# An antibody Fv against the Ignicoccus UPF0235 protein EYM_04550

The starting design is an antibody Fv modelled across several strands and adjoining loops of its target, the UPF0235 protein EYM_04550 from Ignicoccus.

Target sequence, possibly a single domain of the protein: MEELVKVCVKPNSAKSEVVGWEGDCLVVRVDAPPERGKANKELIKLLKKYFKAKDIEIVKGATSKVKLIRVVK

Starting design: VH: EVQLVESGGGLIQPGGSLRLSCAASGFTISSYDMSWVRQAPGKGLEWVSVIYTGGSTNYADSVKGRFTISRDNSKNTLYLQMSSLRAEDTAVYYCARGGLQALAYWGQGTMVTVSS VL: DIQMTQSPFTLSASVGDRVTITCRASQSIDGFLNWYQQKPGKAPKLLIYAADYRQSGVPSRFSGSESGTDFTLTISSLQPEDFATYYCQQLFSTPYTFGQGTKVEIK

Here is the predicted structure of the unmutated complex.
């Protein structure tokens, strides 16, 4: 089963963590710079664990702090 | 399998109140955003309200202050409490799983008619 | 509020035709757009999510695309079961507004 989640990313944080829901957005801090996909790789790793997901895909917003995420499983 | 079944529609006079129910099966209602969408006879779809996984809610301006979305996790049921009903609230009301997420699962709808 | 302007309102077509339906957003919505099909007396059915991702079980003749604030649903070869009303919906910000709908009817 697939589900879409809006995720709001705060890069360059002291640690990677899911902060919680703020309205329609899951707020996530990542311990990585935003450039060259580093924050995105850390985000995918974090969300796989959080959702216990088989797969996490950034569907829209790969270069944006606001992302649409597909959660598989 | 995922199923959503709305109930509680009917004929009501302007200014009246009505509570719609949406019984969910095949999933845990608290694990997903849940929405109400309505459709007036012969008209298009209108988003009404969402309750997010975290419990916060949002409403269309046309219903804000009059409608309340809620859920009872022990009954796996979504509600729409409607008050101060107007003729323009006449519609089929659908519940759907999702808000921000794609609305992939919809109920069959329940008809609300607001008429003198 | 984000307005979704859908065109045309009504479209007459024959089986086998290529059909194109357009939605225009009043501002950037970053591809946060879904397409739905609705037949009379039935609930809407999700076809396309995130502008160009086909929902599971939806025939490959349905596709979505985006260019700026313009979003397009294409049916490459219209089938008898595709005569329906189609809606777009933006999910970028509340209220999650729908387009007015496009009725595709037999010519």

Residues are numbered sequentially along each chain, not by an antibody scheme. All structures and changes in binding described here are computational predictions, and none has been checked by experiment.

Heavy-chain L100 and Q101, in CDR-H3, lie along the target strand carrying E3, L4 and K6, with heavy-chain Y32 and R97 toward its N-terminal end. Heavy-chain Y52 and light-chain Y96 meet the target's G23–D24 loop. Light-chain F32 rests against target K6 and L68, and the backbone of light-chain F92 hydrogen-bonds to the same lysine. Light-chain Y49 and Y53 cover target L4 and V59 respectively, while light-chain D52 and E66 form salt bridges with target K60.

## 1. Heavy-chain Q101M and light-chain F92L

Heavy-chain Q101M with light-chain F92L is predicted to be neutral. The Fv settles differently, and M101 lies against the hydrophobic target residues V66 and L68, whereas glutamine meets E3 and L4. In CDR-L3, L92 loses the backbone hydrogen bond to target K6 and only grazes S64. Heavy-chain Y32 and L100 also leave target E3 and K6. Gains and losses may cancel, and the start remains the working design.

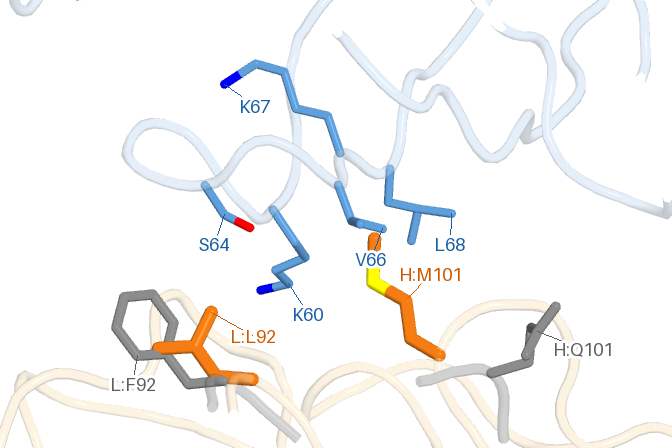
Heavy-chain Q101M and light-chain F92L near target K60, S64, V66 and L68, with the old binder laid onto the new pose, old side chains gray, new ones orange and target residues blue. Here and below, any dashes link polar atoms that lie close in one sampled model; some don't hold up in repeat predictions, and the text doesn't count them.

## 2. Heavy-chain Y32I and light-chain D30N

The mutant carrying heavy-chain Y32I and light-chain D30N ranks higher. In CDR-H1, isoleucine gives up the tyrosine's contact with target E3. In CDR-L1, aspartate only brushes target K60, but asparagine hydrogen-bonds to target S64 and the V66 backbone, plausibly because its amide can donate hydrogen bonds as well as accept them. Heavy-chain L100 moves from target K6 to L4, and light-chain F92 gains target V66. This mutant cannot separate the two replacements, and both are carried forward.

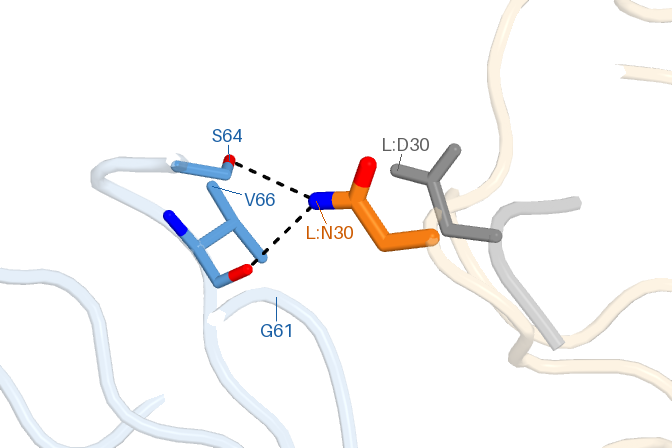
Light-chain D30N beside target G61, S64 and V66.

## 3. Light-chain N30S

Light-chain N30S is predicted to be deleterious. The hydrogen bonds to target S64 and V66 disappear, leaving a faint contact with K60, so serine is probably too short to stand in for the amide. Heavy-chain L100 also slides from target L4 to K6 and D24, while heavy-chain Q101 gains a hydrogen bond to the L4 backbone. The working design keeps N30.

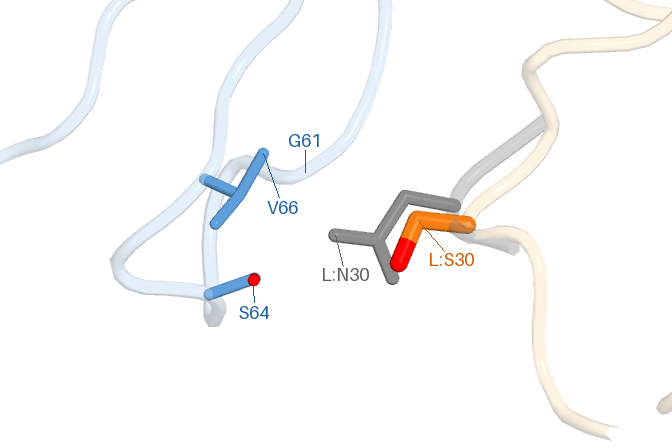
Light-chain N30S with target G61, S64 and V66.

## 4. Light-chain L91M

Light-chain L91M gives a better predicted binder. Leucine and methionine make the same backbone hydrogen bond from CDR-L3 to target K6, so the direct contacts do not explain the gain. Elsewhere, heavy-chain Q101 hydrogen-bonds to the target L4 backbone, and heavy-chain D33 approaches the similarly charged target D24. The flexible methionine may help the neighbouring loops settle. M91 joins the working design.

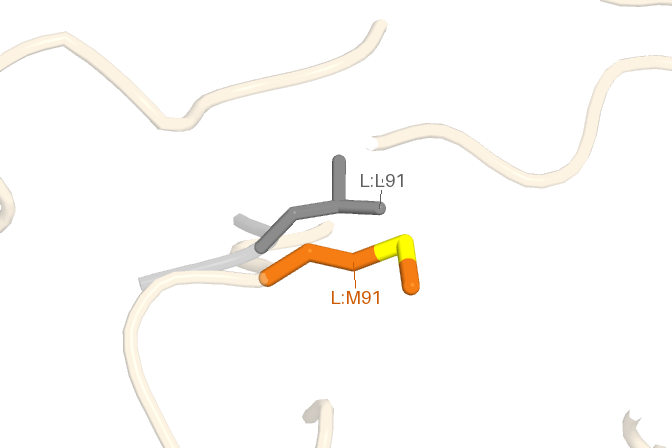
Light-chain L91M, with no target residue near enough to draw.

## 5. Heavy-chain L100F

With heavy-chain L100F, the design ranks lower. Leucine rests on target L4, whereas the ring spreads across L4, V5, K6, D24 and L68. Light-chain Y49 and A50 gain contacts with target R70 and K60, and heavy-chain D33 draws away from target D24. However, heavy-chain Q101 loses its hydrogen bond to the target L4 backbone and its contact with L68. In this setting the ring seems to take room that its neighbour uses better, and the replacement is dropped.

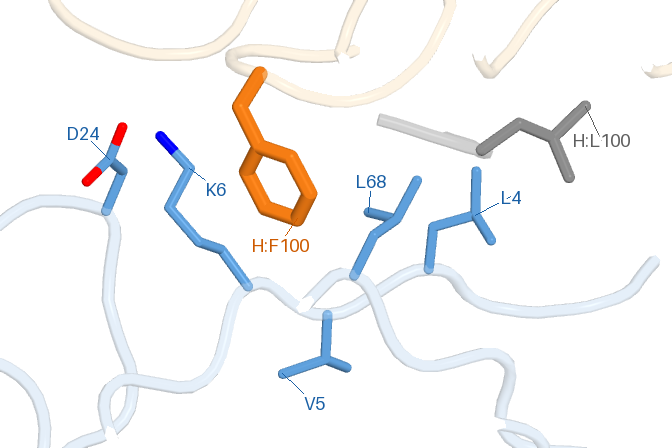
Heavy-chain L100F among target L4, V5, K6, D24 and L68, with the old binder laid onto the new pose.

## 6. Heavy-chain S56R, light-chain A50D and light-chain F92I

Combining heavy-chain S56R with light-chain A50D and F92I produces a far poorer predicted binder. Locally, each looks reasonable. R56 in CDR-H2 reaches target W21 where serine skims G23, D50 in CDR-L2 turns a marginal contact with target K60 into a salt bridge, and I92 retains the contacts with target K6 and V66.

Yet the Fv is repositioned: heavy-chain Y52 leaves target G23 and D24, and heavy-chain L100 spreads onto target V5, K6 and L68. That rearrangement may outweigh the new salt bridge, though no single replacement can be blamed. None is kept.

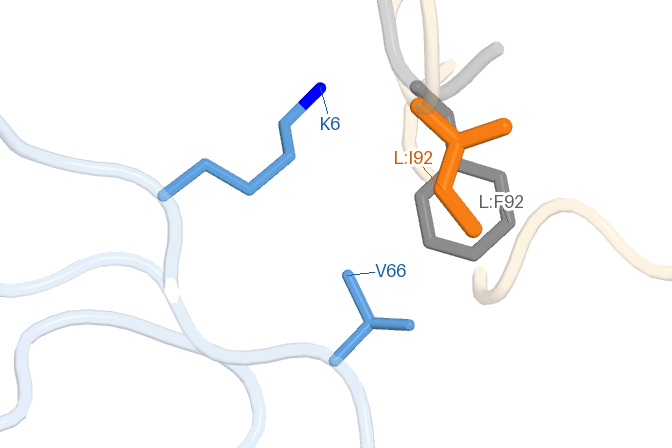
Light-chain F92I next to target K6 and V66.

## 7. Heavy-chain L100F and light-chain Y53K

Heavy-chain L100F paired with light-chain Y53K is predicted to be strongly deleterious. F100 again extends past target L4 to V5, K6 and D24, and heavy-chain Q101 again loses target L68. In CDR-L2, K53 stays against target V59 but exchanges the tyrosine's hydrogen bond to target R70 for a positive charge beside that arginine. Repulsion in this pose may explain why the pair fares worse than L100F alone. The working design is unchanged.

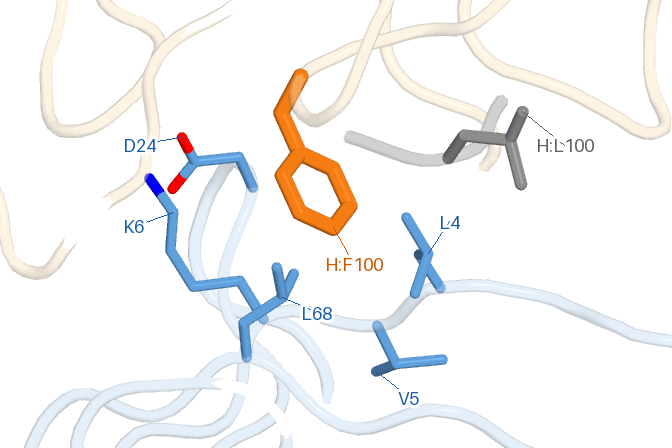
Heavy-chain L100F with target L4, V5, K6, D24 and L68, the old binder overlaid on the new pose.

## 8. Light-chain N30A

The light-chain N30A mutant ranks lower. Alanine makes only glancing contact with target K60, G61, S64 and V66, and its methyl group cannot hydrogen-bond. Together with the serine result, this suggests that the amide's bonds to target S64 and the V66 backbone matter. N30 stays.

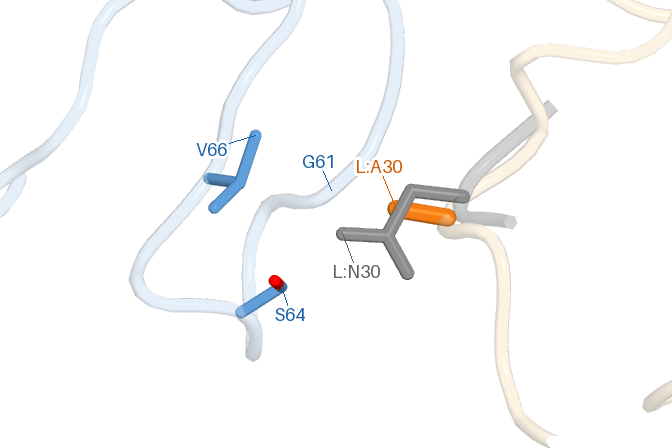
Light-chain N30A facing target G61, S64 and V66.

## 9. Heavy-chain S31D

Heavy-chain S31D leaves the ranking essentially unchanged. Neither residue at this CDR-H1 position engages the target consistently, so the added charge probably has little to act on. It is not adopted.

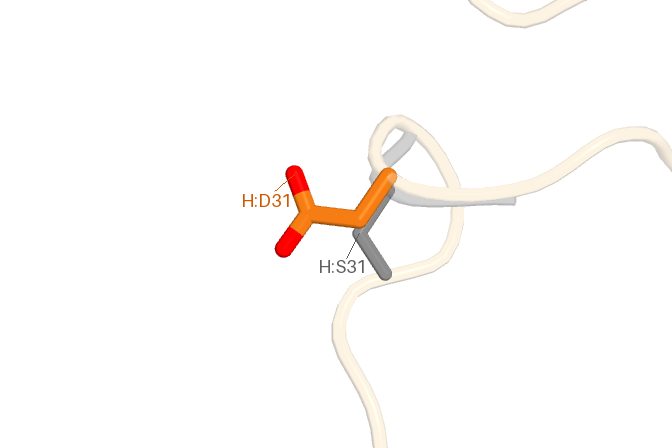
Heavy-chain S31D, with no target residue within drawing range.

## 10. Heavy-chain L100Y, heavy-chain Q101M and light-chain Y53K

Together, heavy-chain L100Y and Q101M and light-chain Y53K are predicted to be neutral. Y100 stays on target L4, as leucine does. M101 loses the glutamine's hydrogen bond to the target L4 backbone and instead lies against K6 and D24, while keeping L68. K53 loses the bond to target R70 and only skims V59. The new packing may offset the lost hydrogen bonds, and the working design stands.

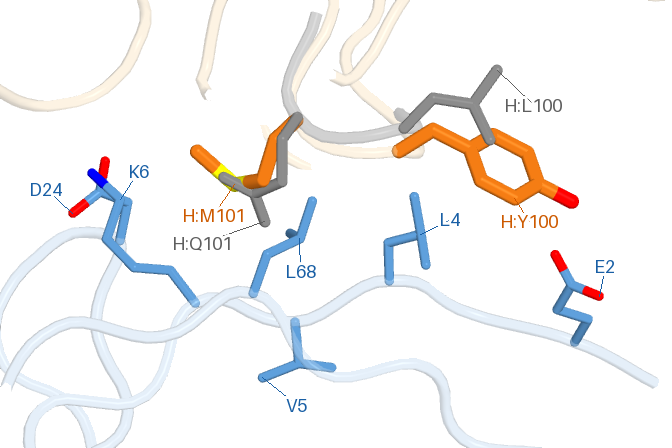
Heavy-chain Q101M and L100Y around target L4, K6, D24 and L68.

## 11. Heavy-chain Y52F and light-chain A50M

Heavy-chain Y52F with light-chain A50M ranks far lower. In CDR-H2, F52 lacks the hydroxyl but still covers target G23 and D24. M50 presses against target K60 and L68, which alanine hardly reaches. Meanwhile heavy-chain Q101 loses target L68 and its bond to the L4 backbone, light-chain Y49 leaves target L4, and heavy-chain L100 gains target V5. Bulk at light-chain position 50 may unsettle these contacts, but a cost from the missing hydroxyl cannot be excluded. Both replacements are discarded.

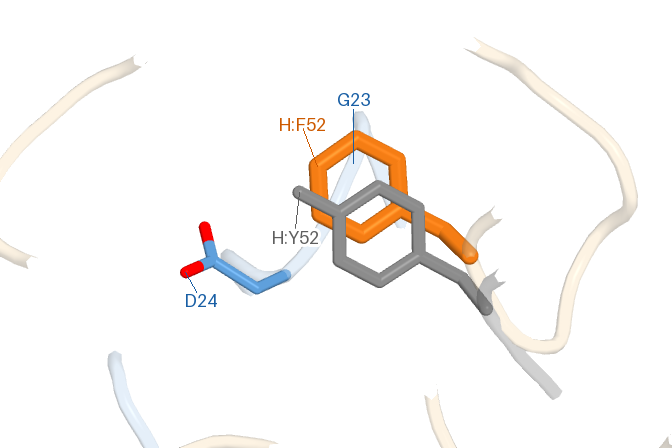
Heavy-chain Y52F at target G23 and D24.

## 12. Heavy-chain L100D, light-chain D52S and light-chain S93G

The mutant with heavy-chain L100D and light-chain D52S and S93G ranks about level with the working design. D100 trades packing against target L4 for a hydrogen bond to its backbone, while heavy-chain Q101 loses its own bond there and its contact with target L68. S52 gives up the CDR-L2 salt bridge to target K60, and position 93 remains at the fringe of target K6. The contacts do not make clear why these losses are tolerated. Nothing is carried forward.

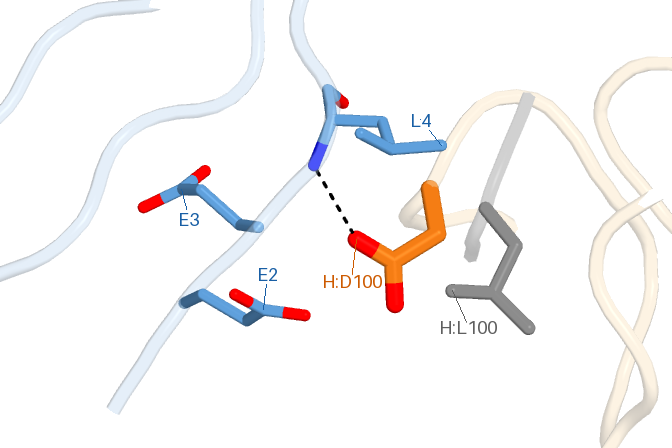
Heavy-chain L100D alongside target E2, E3 and L4.

## 13. Light-chain S93E

Light-chain S93E is predicted to be neutral. A glutamate in CDR-L3 could in principle pair with target K6, but like serine it scarcely meets the lysine, and no salt bridge forms. The working design keeps S93.

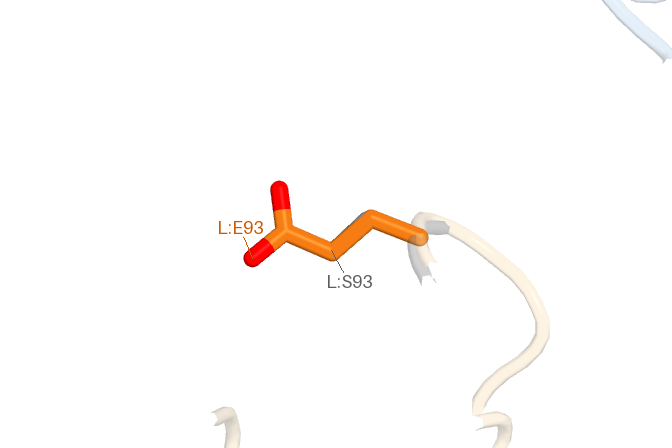
Light-chain S93E, with no target residue close enough to show.

## 14. Light-chain F32Q

Light-chain F32Q makes a much poorer predicted binder. The CDR-L1 phenylalanine spans target K6, V66, K67 and L68, a surface of aliphatic side chains and lysine stems. Glutamine hydrogen-bonds to K6 and keeps L68, but loses V66 and K67. A polar bond appears to be a poor substitute for the ring's broad nonpolar face, and F32 is retained.

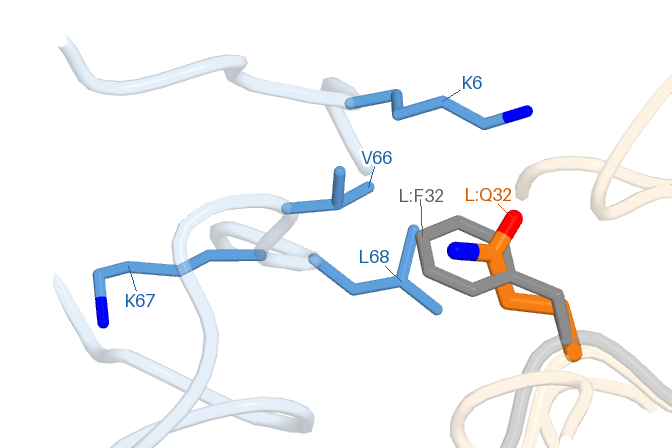
Light-chain F32Q against target K6, V66, K67 and L68.

## 15. Heavy-chain G98I, heavy-chain G99Q and light-chain Y53K

The combination of heavy-chain G98I and G99Q with light-chain Y53K is predicted to be beneficial. Direct contacts do not account for this: neither CDR-H3 position holds the target before or after, and K53 loses the hydrogen bond to target R70 and most of the contact with V59. Replacing the glycines may stiffen the loop, and heavy-chain D33 no longer sits as close to target D24, which could ease repulsion. The contributions cannot be separated, and all three replacements enter the working design.

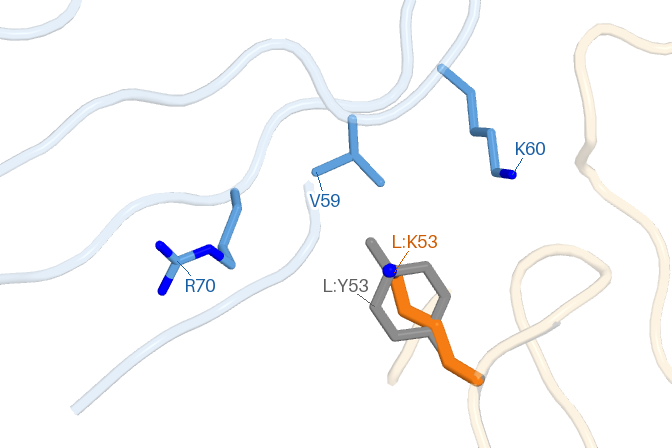
Light-chain Y53K near target V59, K60 and R70.

## 16. Heavy-chain D33W and L100F

Heavy-chain D33W with heavy-chain L100F ranks higher. In CDR-H1, an aspartate at the edge of target D24 becomes a tryptophan lying against W21 and D24, which removes an acid near another acid and adds aromatic surface. F100 now stays on target L4, like the leucine it replaces, and heavy-chain Q101 keeps its contacts. The altered neighbours may confine the ring, unlike in mutants 5 and 7, but neither replacement is tested alone in this background. Both are kept.

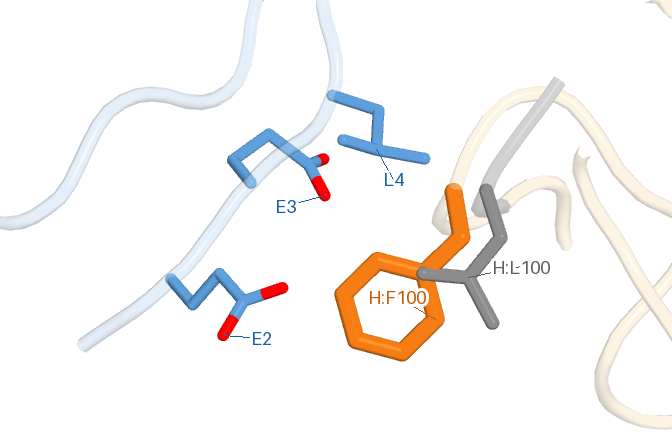
Heavy-chain L100F beside target E2, E3 and L4.

## The final design

Mutant 16 is the best design overall, ranking far higher than the start with a confidently predicted interface. It carries heavy-chain Y32I, D33W, G98I, G99Q and L100F, and light-chain D30N, Y53K and L91M.

Final sequence: VH: EVQLVESGGGLIQPGGSLRLSCAASGFTISSIWMSWVRQAPGKGLEWVSVIYTGGSTNYADSVKGRFTISRDNSKNTLYLQMSSLRAEDTAVYYCARIQFQALAYWGQGTMVTVSS VL: DIQMTQSPFTLSASVGDRVTITCRASQSINGFLNWYQQKPGKAPKLLIYAADKRQSGVPSRFSGSESGTDFTLTISSLQPEDFATYYCQQMFSTPYTFGQGTKVEIK

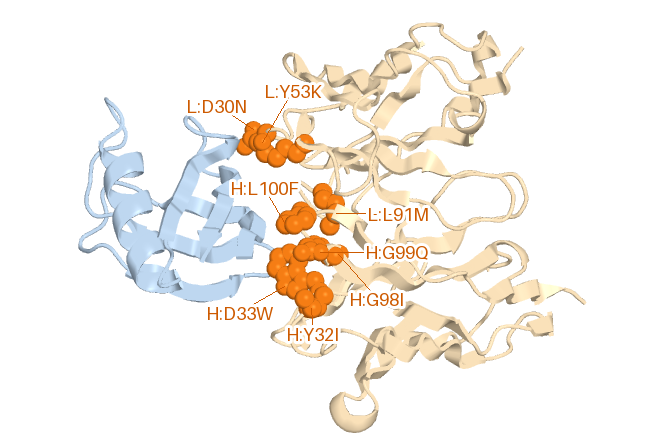
The whole final complex, with the target pale blue, the binder pale orange and side chains that differ from the start as orange spheres.

## What this target wants from a binder

The predictions most clearly favor an aromatic ring at light-chain position 32, over target K6, K67 and L68, and asparagine at light-chain position 30, bonded to target S64 and the V66 backbone. Light-chain positions 91 and 92 hold target K6 through their backbones, with methionine preferred to leucine at 91. Acidic light-chain D52 and E66 pair with target K60, although D52 is dispensable in one combination.

In CDR-H3, the favored arrangement has a hydrophobic residue at heavy-chain position 100 resting on target L4, leaving heavy-chain Q101 room to reach the L4 backbone and L68. Around target W21, G23 and D24, it has the aromatic heavy-chain W33 and Y52 and a hydrogen bond from light-chain Y96. Support for heavy-chain W33, I98 and Q99 comes only from combined replacements.

The predictions disfavor shortening light-chain N30 or exchanging the ring of light-chain F32 for glutamine. They also suggest caution in enlarging light-chain A50, since both mutants that do so rank far lower, albeit alongside other replacements. More contact is not reliably better: mutants in which heavy-chain position 100 spreads onto target V5 or K6 rank lower, so a large side chain there is favored only where it stays on target L4 and leaves its neighbours in place.